# A minibinder against UDP-N-acetylglucosamine kinase

The target is the kinase from Ligilactobacillus agilis: MKKALILLAGPPGTGKTYFKNMIMARNDNFESTSVDVFKERLYDEIGFDNLDEKKVIDDNALYLFFQKVEEFMTLGKSIISDYPFSDKQYSELQRLSQKYGYFDITVSMYAADDVLYERQKSRDKDESRHLGHLMTHYHRGDVVKDRSKIEIMKSKKEYLDFNKKRGYNDFRLGYLIKFDVSDFSKADYEGVLREINSLIG

The starting design is an 82-residue minibinder: MPSWEDLSPEEKREERFRRRRVPFIELLIRKLKRKIRRGELTEEEIRRREREIKALIREYFKNEPEAAEYFLKELRKAVYGR

Here is the predicted structure of the unmutated complex.
Amino acid sequence: MKKALILLAGPPGTGKTYFKNMIMARNDNFESTSVDVFKERLYDEIGFDNLDEKKVIDDNALYLFFQKVEEFMTLGKSIISDYPFSDKQYSELQRLSQKYGYFDITVSMYAADDVLYERQKSRDKDESRHLGHLMTHYHRGDVVKDRSKIEIMKSKKEYLDFNKKRGYNDFRLGYLIKFDVSDFSKADYEGVLREINSLIG
Amino acid sequence: MPSWEDLSPEEKREERFRRRRVPFIELLIRKLKRKIRRGELTEEEIRRREREIKALIREYFKNEPEAAEYFLKELRKAVYGR
């Protein structure tokens, strides 16, 4: 069995975390890490007063993420991570993968534009969504009674244009699997799982 | 000093990491200083935050003692005024 780095990529709203959890439930061989775990921890521990401070926190969270990936690689663990990966993460992930001899798989998850926007909009209104992702300022204990008032929520056009500019479905490290999740009830989760297992042995 | 294009791939990587770590430590110190000046923290909260930032400075700059010393000095100024 190869040491594998599995990257679940694609814009927000594609169910990357759901698929990650499905893989983890069926396979004890993967360690999981994500940039969002570090971001949310820092939002709570540090807080931010404006978007410039949020950016500094987000950049440090990315550094911590790369450190965690390297930690798992020194232990010889296979790794799964979900994030809207882009060029911002590519070079360091490639360097780590080459340094430690990992077999890379990118599962590029995608859906129709209307589906993506509605899923993301519903997600942002969900109480389980960490407010730090949604706010121009945030400190631990902050509450928002009406999430429809959140200032940084994008319009449909802004959301789709941002995703296209970032190239979330253009990201590819290693072997590429394209995975259409426009309709969750018809999505071929089992086929993608079999392909992943065939590639890593 | 060498320009970006003269740096080796490893030097470029370390510079990218330094460019992420330095602003984060500066942010922590600046936020602590502001909260102290505004009277928003108890003495206990100030000392806890000071200890936490010290530990982070030592971890982030464990191989860069001059940078660690610089930031420890800046933290001391923020907490004690000099």
């Amino acid at each position: 069995m190869k040491k594998a780095l599995i990257l679940l990529a694609g814009p927000p709203g594609t169910g990357k975390t759901y698929f990650k959890n499905m893989i983890m439930a069926r396979n004890d061989n993967f360690e999981s890490t994500s940039v969002d775990v570090f971001k949310e921890r820092l939002y709570d521990e540090i807080g931010f007063d404006n978007l410039d401070e949020k950016k500094v926190i987000d950049d440090n969270a990315l550094y911590l993420f790369f450190q965690k990936v390297e930690e798992f690689m020194t232990l010889g663990k296979s790794i799964i991570s979900d994030y809207p990966f882009s060029d911002k993460q590519y070079s360091e992930l490639q360097r780590l993968s080459q340094k430690y001899g990992y077999f890379d798989i990118t599962v590029s998850m995608y859906a129709a534009d209307d589906v993506l926007y509605e899923r993301q909009k519903s997600r942002d209104k969900d109480e389980s969504r960490h407010l730090g992702h949604l706010m121009t300022h945030y400190h631990r204990g902050d509450v928002v009674k009406d999430r429809s008032k959140i200032e940084i929520m994008k319009s449909k056009k802004e959301y789709l244009d941002f995703n296209k500019k970032r190239g979330y479905n253009d990201f590819r490290l290693g072997y590429l699997i394209k995975f259409d999740v426009s309709d969750f009830s018809k999505a071929d989760y089992e086929g993608v799982l079999r392909e992943i297992n065939s590639l890593i042995g | 000093m060498p320009s970006w294009e003269d740096l080796s791939p490893e030097e470029k990587r370390e510079e990218r990491f330094r460019r992420r770590r330095v602003p984060f430590i500066e942010l922590l110190i600046r936020k602590l200083k502001r909260k102290i000046r505004r009277g928003e923290l108890t003495e206990e909260e100030i000392r806890r935050r000071e200890r936490e930032i010290k530990a982070l400075i030592r971890e982030y700059f464990k191989n860069e003692p001059e940078a660690a010393e610089y930031f420890l000095k800046e933290l001391r100024k923020a907490v004690y005024g000099r």

The site is mostly helical. The target offers a nonpolar patch made of L42, I46 and V56, with acidic D49 and E53 at one edge. In the other direction lie D59, N60 and Y63, and then E92 and R95. The binder lays its first helix along this surface, while its second helix contributes Y60.

All structures and binding outcomes here are computed, and none comes from an assay. Each step alters the working design, meaning the best one so far, and is compared with it.

## Along the binder's first helix

Introduced into the binder, R13→Q gives a predicted affinity that is conserved. Binder R13 forms salt bridges with target E70 and E92 but also sits near the like charge of target R95. Glutamine hydrogen-bonds to E92 and still rests against E92 and R95. Relief from repulsion may offset the lost charge pairing. The working design keeps arginine.

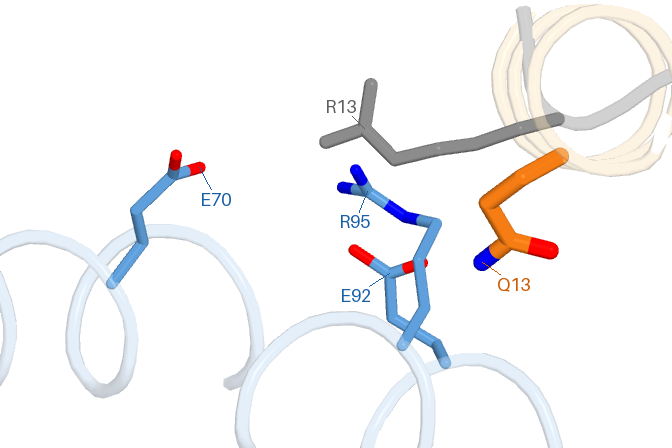
R13→Q near target E70, E92 and R95, with the old side chain in gray, the new one in orange and target residues in blue. The close-ups each come from a single predicted structure, whose polar contacts are dashed; the text follows the consensus of the predictions, so the two can differ.

For K31→F, modelled binding to the target is much lower. Binder K31 lies against target I46 and pairs its charge with target D49 and E53. With phenylalanine, no reliable bound arrangement emerges. A rigid, bulky ring plausibly fits this acidic edge poorly, and the substitution is dropped.

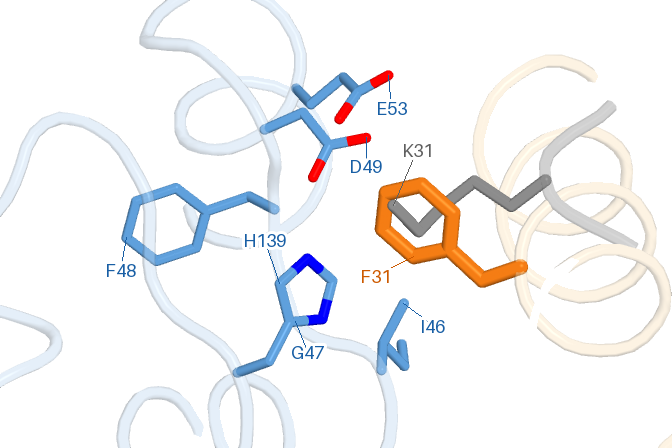
K31→F beside target I46, D49, E53 and H139.

Set against the working design, the F24→L variant is predicted to be far inferior in binding. Binder F24 spans target I46, V56 and N60, whereas the leucine variant cannot be placed on the target with confidence. Leucine is also nonpolar, so the size and flat shape of the ring probably matter. F24 stays.

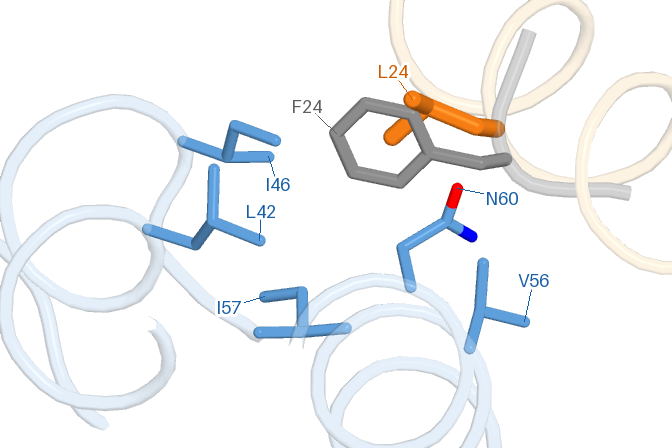
F24→L among target L42, I46, V56 and N60.

R13→F in the binder is expected to lower affinity for the target. The ring settles against target Y63, F66 and E92, giving up the salt bridges with E70 and E92. Binder F17 also loses touch with target E92, and binder K31 with target I46. Since glutamine is tolerated, position 13 seems to need a polar partner for E92 more than a charge. The substitution is set aside.

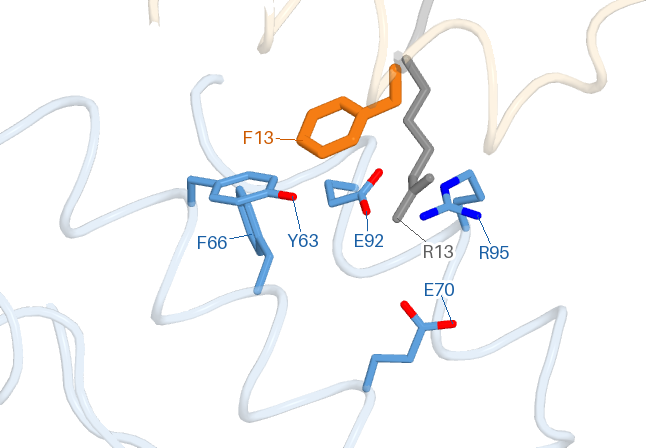
R13→F with target Y63, F66, E70, E92 and R95.

## Target Y63 and the nonpolar patch

With F17→Y in the binder, computed affinity is conserved. Binder F17 contacts target Y63, F66 and E92, while tyrosine keeps only Y63. That this costs nothing evident suggests the other contacts contribute little. The working design is unchanged.

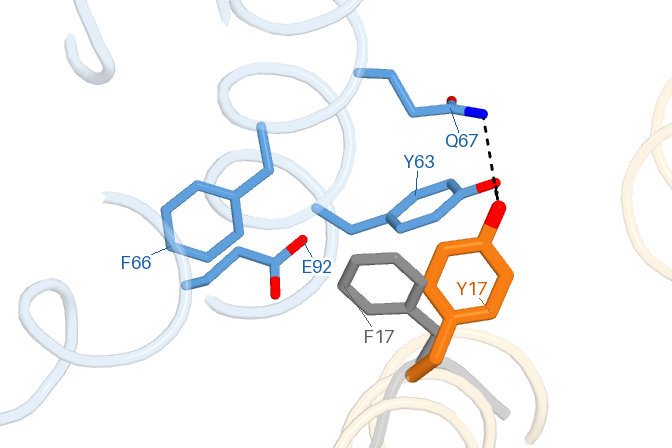
F17→Y near target Y63, F66, Q67 and E92.

For L27→A, predicted binding is much lower. Binder L27 covers target V56 and rests against target E53, and the alanine variant yields no dependable complex. A lone methyl group probably cannot reach across the interface, leaving a gap beside binder F24. Leucine is retained.

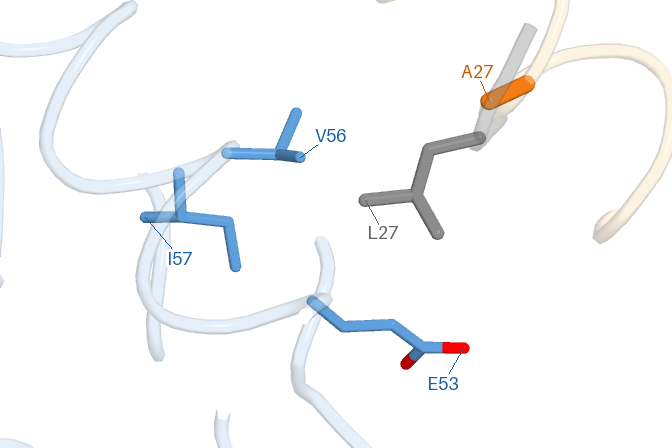
L27→A opposite target E53, V56 and I57.

The F24→R variant is compared with the working design, and its modelled binding is found to be far inferior. The ring's contacts with target I46, V56 and N60 give way to an uncertain placement of the binder. Arginine brings a flexible, charged side chain to a largely nonpolar surface, where shedding water is likely to be costly. It is not adopted.

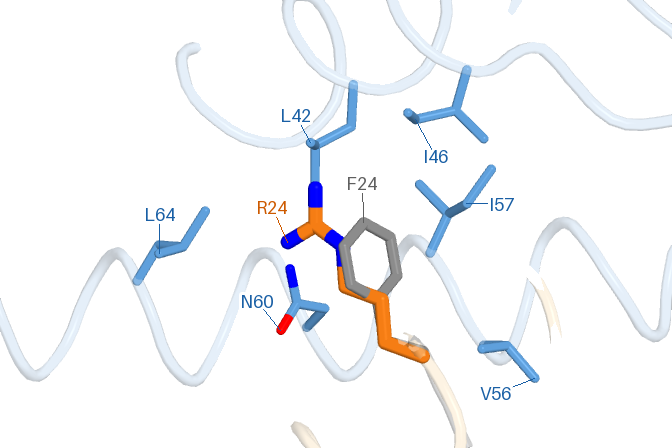
F24→R, with the variant laid onto the earlier design's pose, among target L42, I46, V56 and N60.

F17→K/E40→L in the binder is expected to raise affinity for the target. Lysine only grazes target Y63, where the ring met Y63, F66 and E92. Binder position 40 lies in a loop and has no lasting target contact with either side chain. At target I46, binder L27 gains a contact as binder K31 loses one. These contacts do not explain the gain, and neither substitution can be credited alone. Both enter the working design.

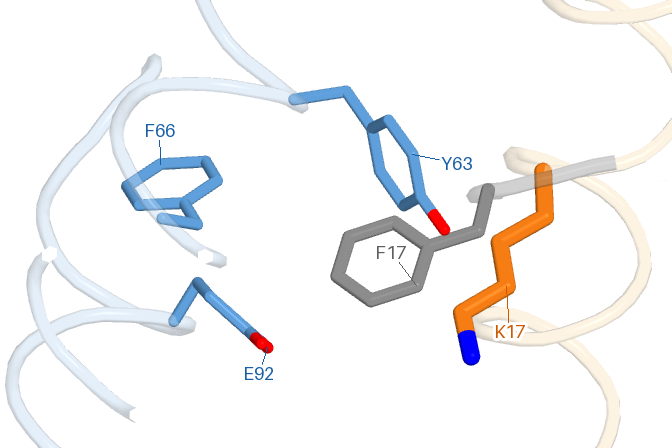
F17→K near target Y63, F66 and E92.

## The acidic edge and the surroundings of Y63

Introduced together, K31→I/R34→K give a predicted affinity that is compromised. Isoleucine gives up the salt bridges to target D49 and E53, and merely brushes those residues, I46 and H139. Binder K34 preserves the arginine's bridge to D49. Farther off, binder R13 loses its bridge to target E92, and binder R21 its hydrogen bond to target Y63. A short, branched side chain may suit position 31 poorly, though the effects cannot be separated. Neither substitution is kept.

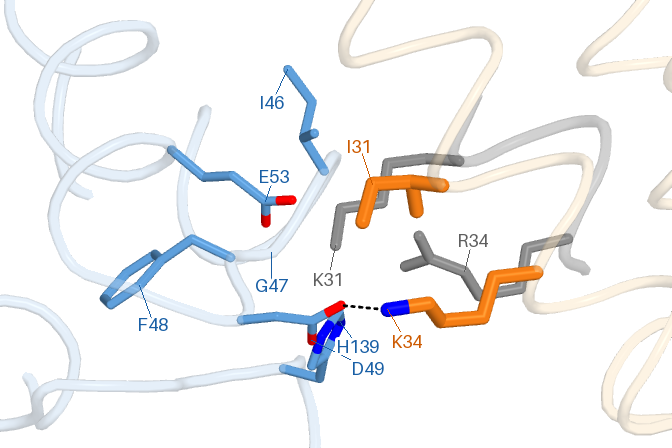
K31→I/R34→K with target I46, D49, E53 and H139.

For R21→H, computed binding to the target is higher. Binder R21 hydrogen-bonds to target Y63, whereas histidine lies against it. The contact with target I46 also passes back from binder L27 to K31. A compact ring may sit beside the tyrosine more readily than a long, mobile arginine. H21 joins the working design.

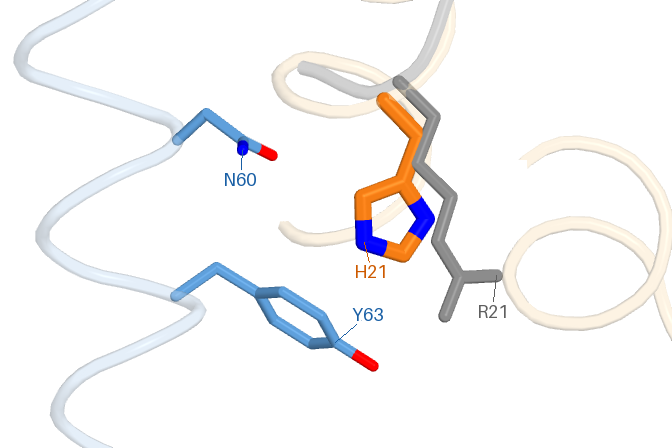
R21→H beside target N60 and Y63.

Against the working design, the R30→Y/Y60→F variant is predicted to bind less well. Binder R30 now forms a salt bridge with target E53, which tyrosine hardly reaches. On the binder's second helix, F60 still meets target Y63 but lacks the hydroxyl that hydrogen-bonds to target N60. Each substitution removes a polar interaction, so either could be responsible. Both are dropped.

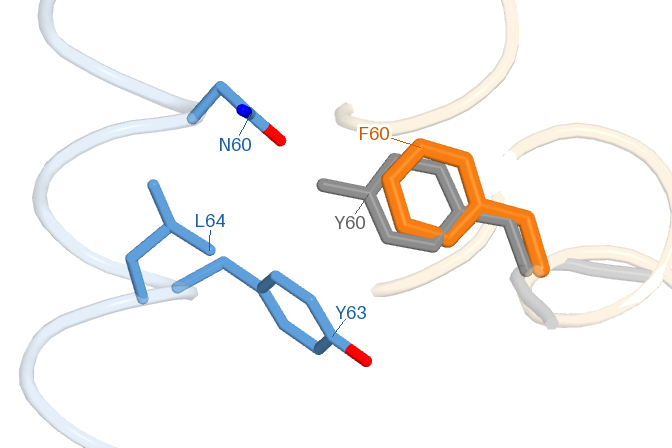
Y60→F near target N60, Y63 and L64.

H21→R/K33→R in the binder is expected to lower affinity. Arginine at 21 again hydrogen-bonds to target Y63 in place of the histidine's packing, while binder position 33 stays clear of any regular target contact. Binder R20 picks up Y63, and binder K31 loses target I46. The result agrees with the earlier preference for histidine, although K33→R may contribute. H21 and K33 stay.

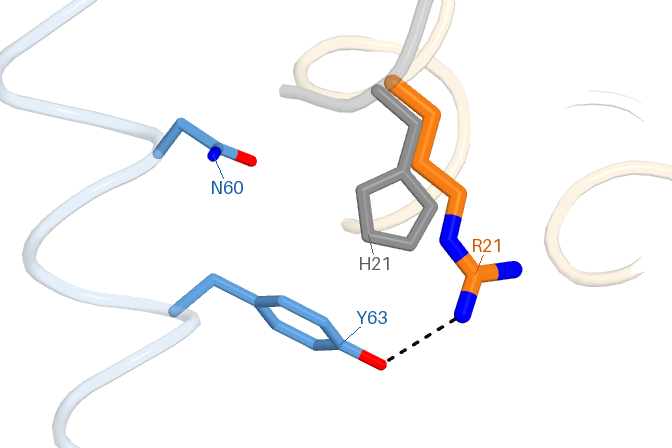
H21→R beside target N60 and Y63.

## The face around target V56 and N60

With R20→L/L27→F in the binder, modelled affinity is compromised. Leucine at 20 rests on target D59, as arginine does. Phenylalanine at 27 keeps target E53, V56 and I57 and adds I46. However, binder P23 loses V56, and binder R30 loses its bridge to E53 as binder R34 gains one. The larger ring may displace its neighbors, but L20 could share the blame. The pair is not carried forward.

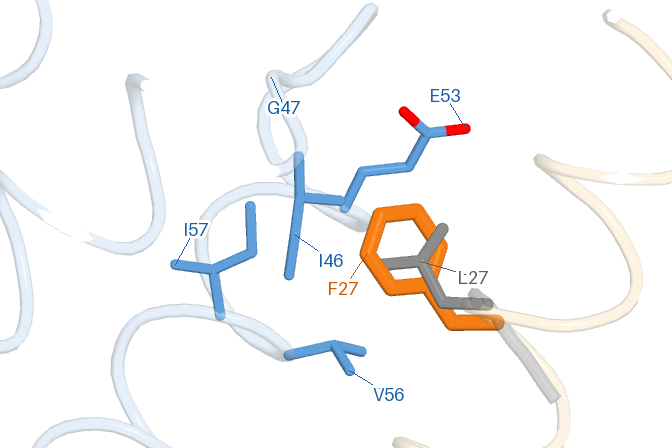
L27→F among target I46, E53, V56 and I57.

For R20→V, predicted binding is higher. Binder R20 lies against target D59 without forming a salt bridge, so its charge appears to earn little. Valine keeps that contact and adds target N60, probably because a short, branched side chain fits snugly between the helices. V20 enters the working design.

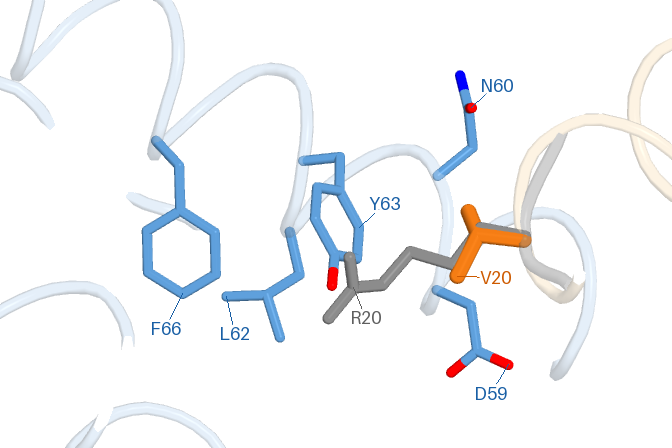
R20→V near target D59, N60 and Y63.

The K17→I/R30→N variant is set against the working design, and its computed binding is inferior. Isoleucine loses the lysine's contact with target Y63, which binder R16 takes up, and asparagine loses the salt bridge to target E53. Binder R13 also parts from target E92 and R95. Both variants lacking R30 fare worse, which hints that its bridge matters, but each carries another substitution. K17 and R30 are retained.

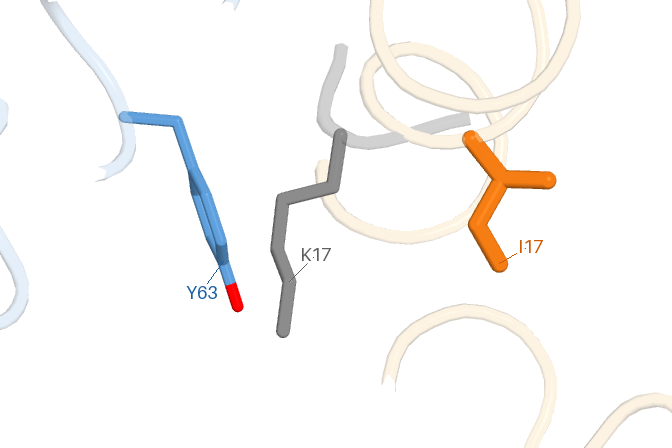
K17→I near target Y63.

F24→Y/K31→M in the binder is expected to leave affinity intact. Tyrosine holds target I46, V56 and N60, losing the contact that F24 now makes with L42. Methionine trades I46 and the bridges to D49 and E53 for target H139. Binder R34 gains a bridge to E53, and binder R48 one to target E45, although binder E52 comes close to that same negative charge. The lysine's charge is thus dispensable in this combination, perhaps because methionine is similarly slender and other bridges compensate. The working design stays as it is.

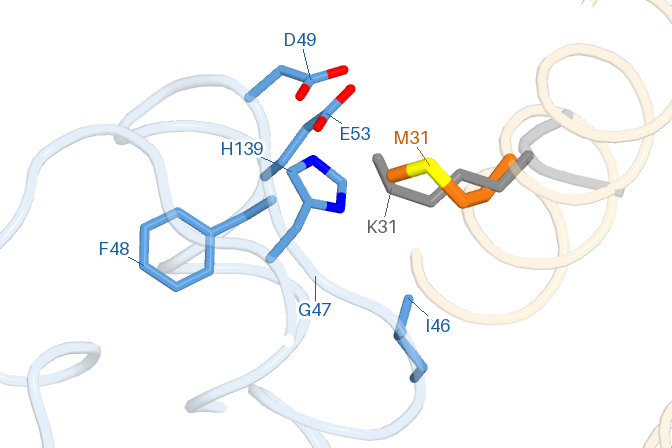
K31→M with target I46, D49, E53 and H139.

Introduced into the binder, F24→H gives a predicted affinity that is severely compromised. Histidine touches and hydrogen-bonds to target N60 but abandons L42, I46 and V56. The smaller, more polar ring apparently cannot cover the nonpolar patch, and the hydrogen bond does not make up for it. F24 is kept.

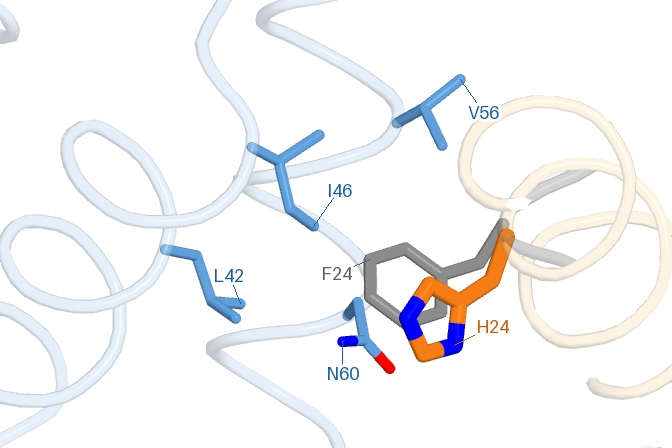
F24→H among target L42, I46, V56 and N60.

## The complete interface

The best design carries F17→K/R20→V/R21→H/E40→L. It is predicted to bind far better than the starting design, with a confidently modelled interface.

Its sequence is: MPSWEDLSPEEKREERKRRVHVPFIELLIRKLKRKIRRGLLTEEEIRRREREIKALIREYFKNEPEAAEYFLKELRKAVYGR

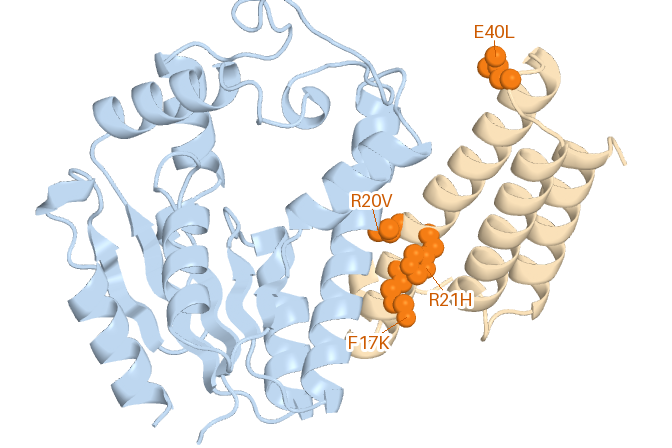
The whole final complex, with the target in pale blue, the binder in pale orange and side chains that differ from the start as orange spheres.

## What this target wants from a binder

The predictions favor a large aromatic ring at binder position 24, covering target L42, I46 and V56. Phenylalanine serves, and tyrosine is tolerated alongside M31, but leucine, arginine and histidine are to be avoided. Binder P23, L27 and L28 complete this nonpolar core. Leucine is preferred at 27, where alanine is very costly and phenylalanine fares worse when paired with L20.

At target D49 and E53, the favored designs keep binder R30, K31 and R34. Position 31 appears to want a long, flexible side chain, lysine or possibly methionine, rather than a ring or a short branch.

Near target D59, N60 and Y63, the predictions prefer valine at binder position 20 and histidine at 21 to arginine, although H21 has no listed contact in the final model. Binder Y60 is worth keeping for its hydrogen bond to target N60, but it is never tested alone. Binder position 17 need not be aromatic, with K17 and L40 supported only as a pair. Facing target E92, binder position 13 is best kept polar, as arginine or glutamine, rather than given a phenylalanine.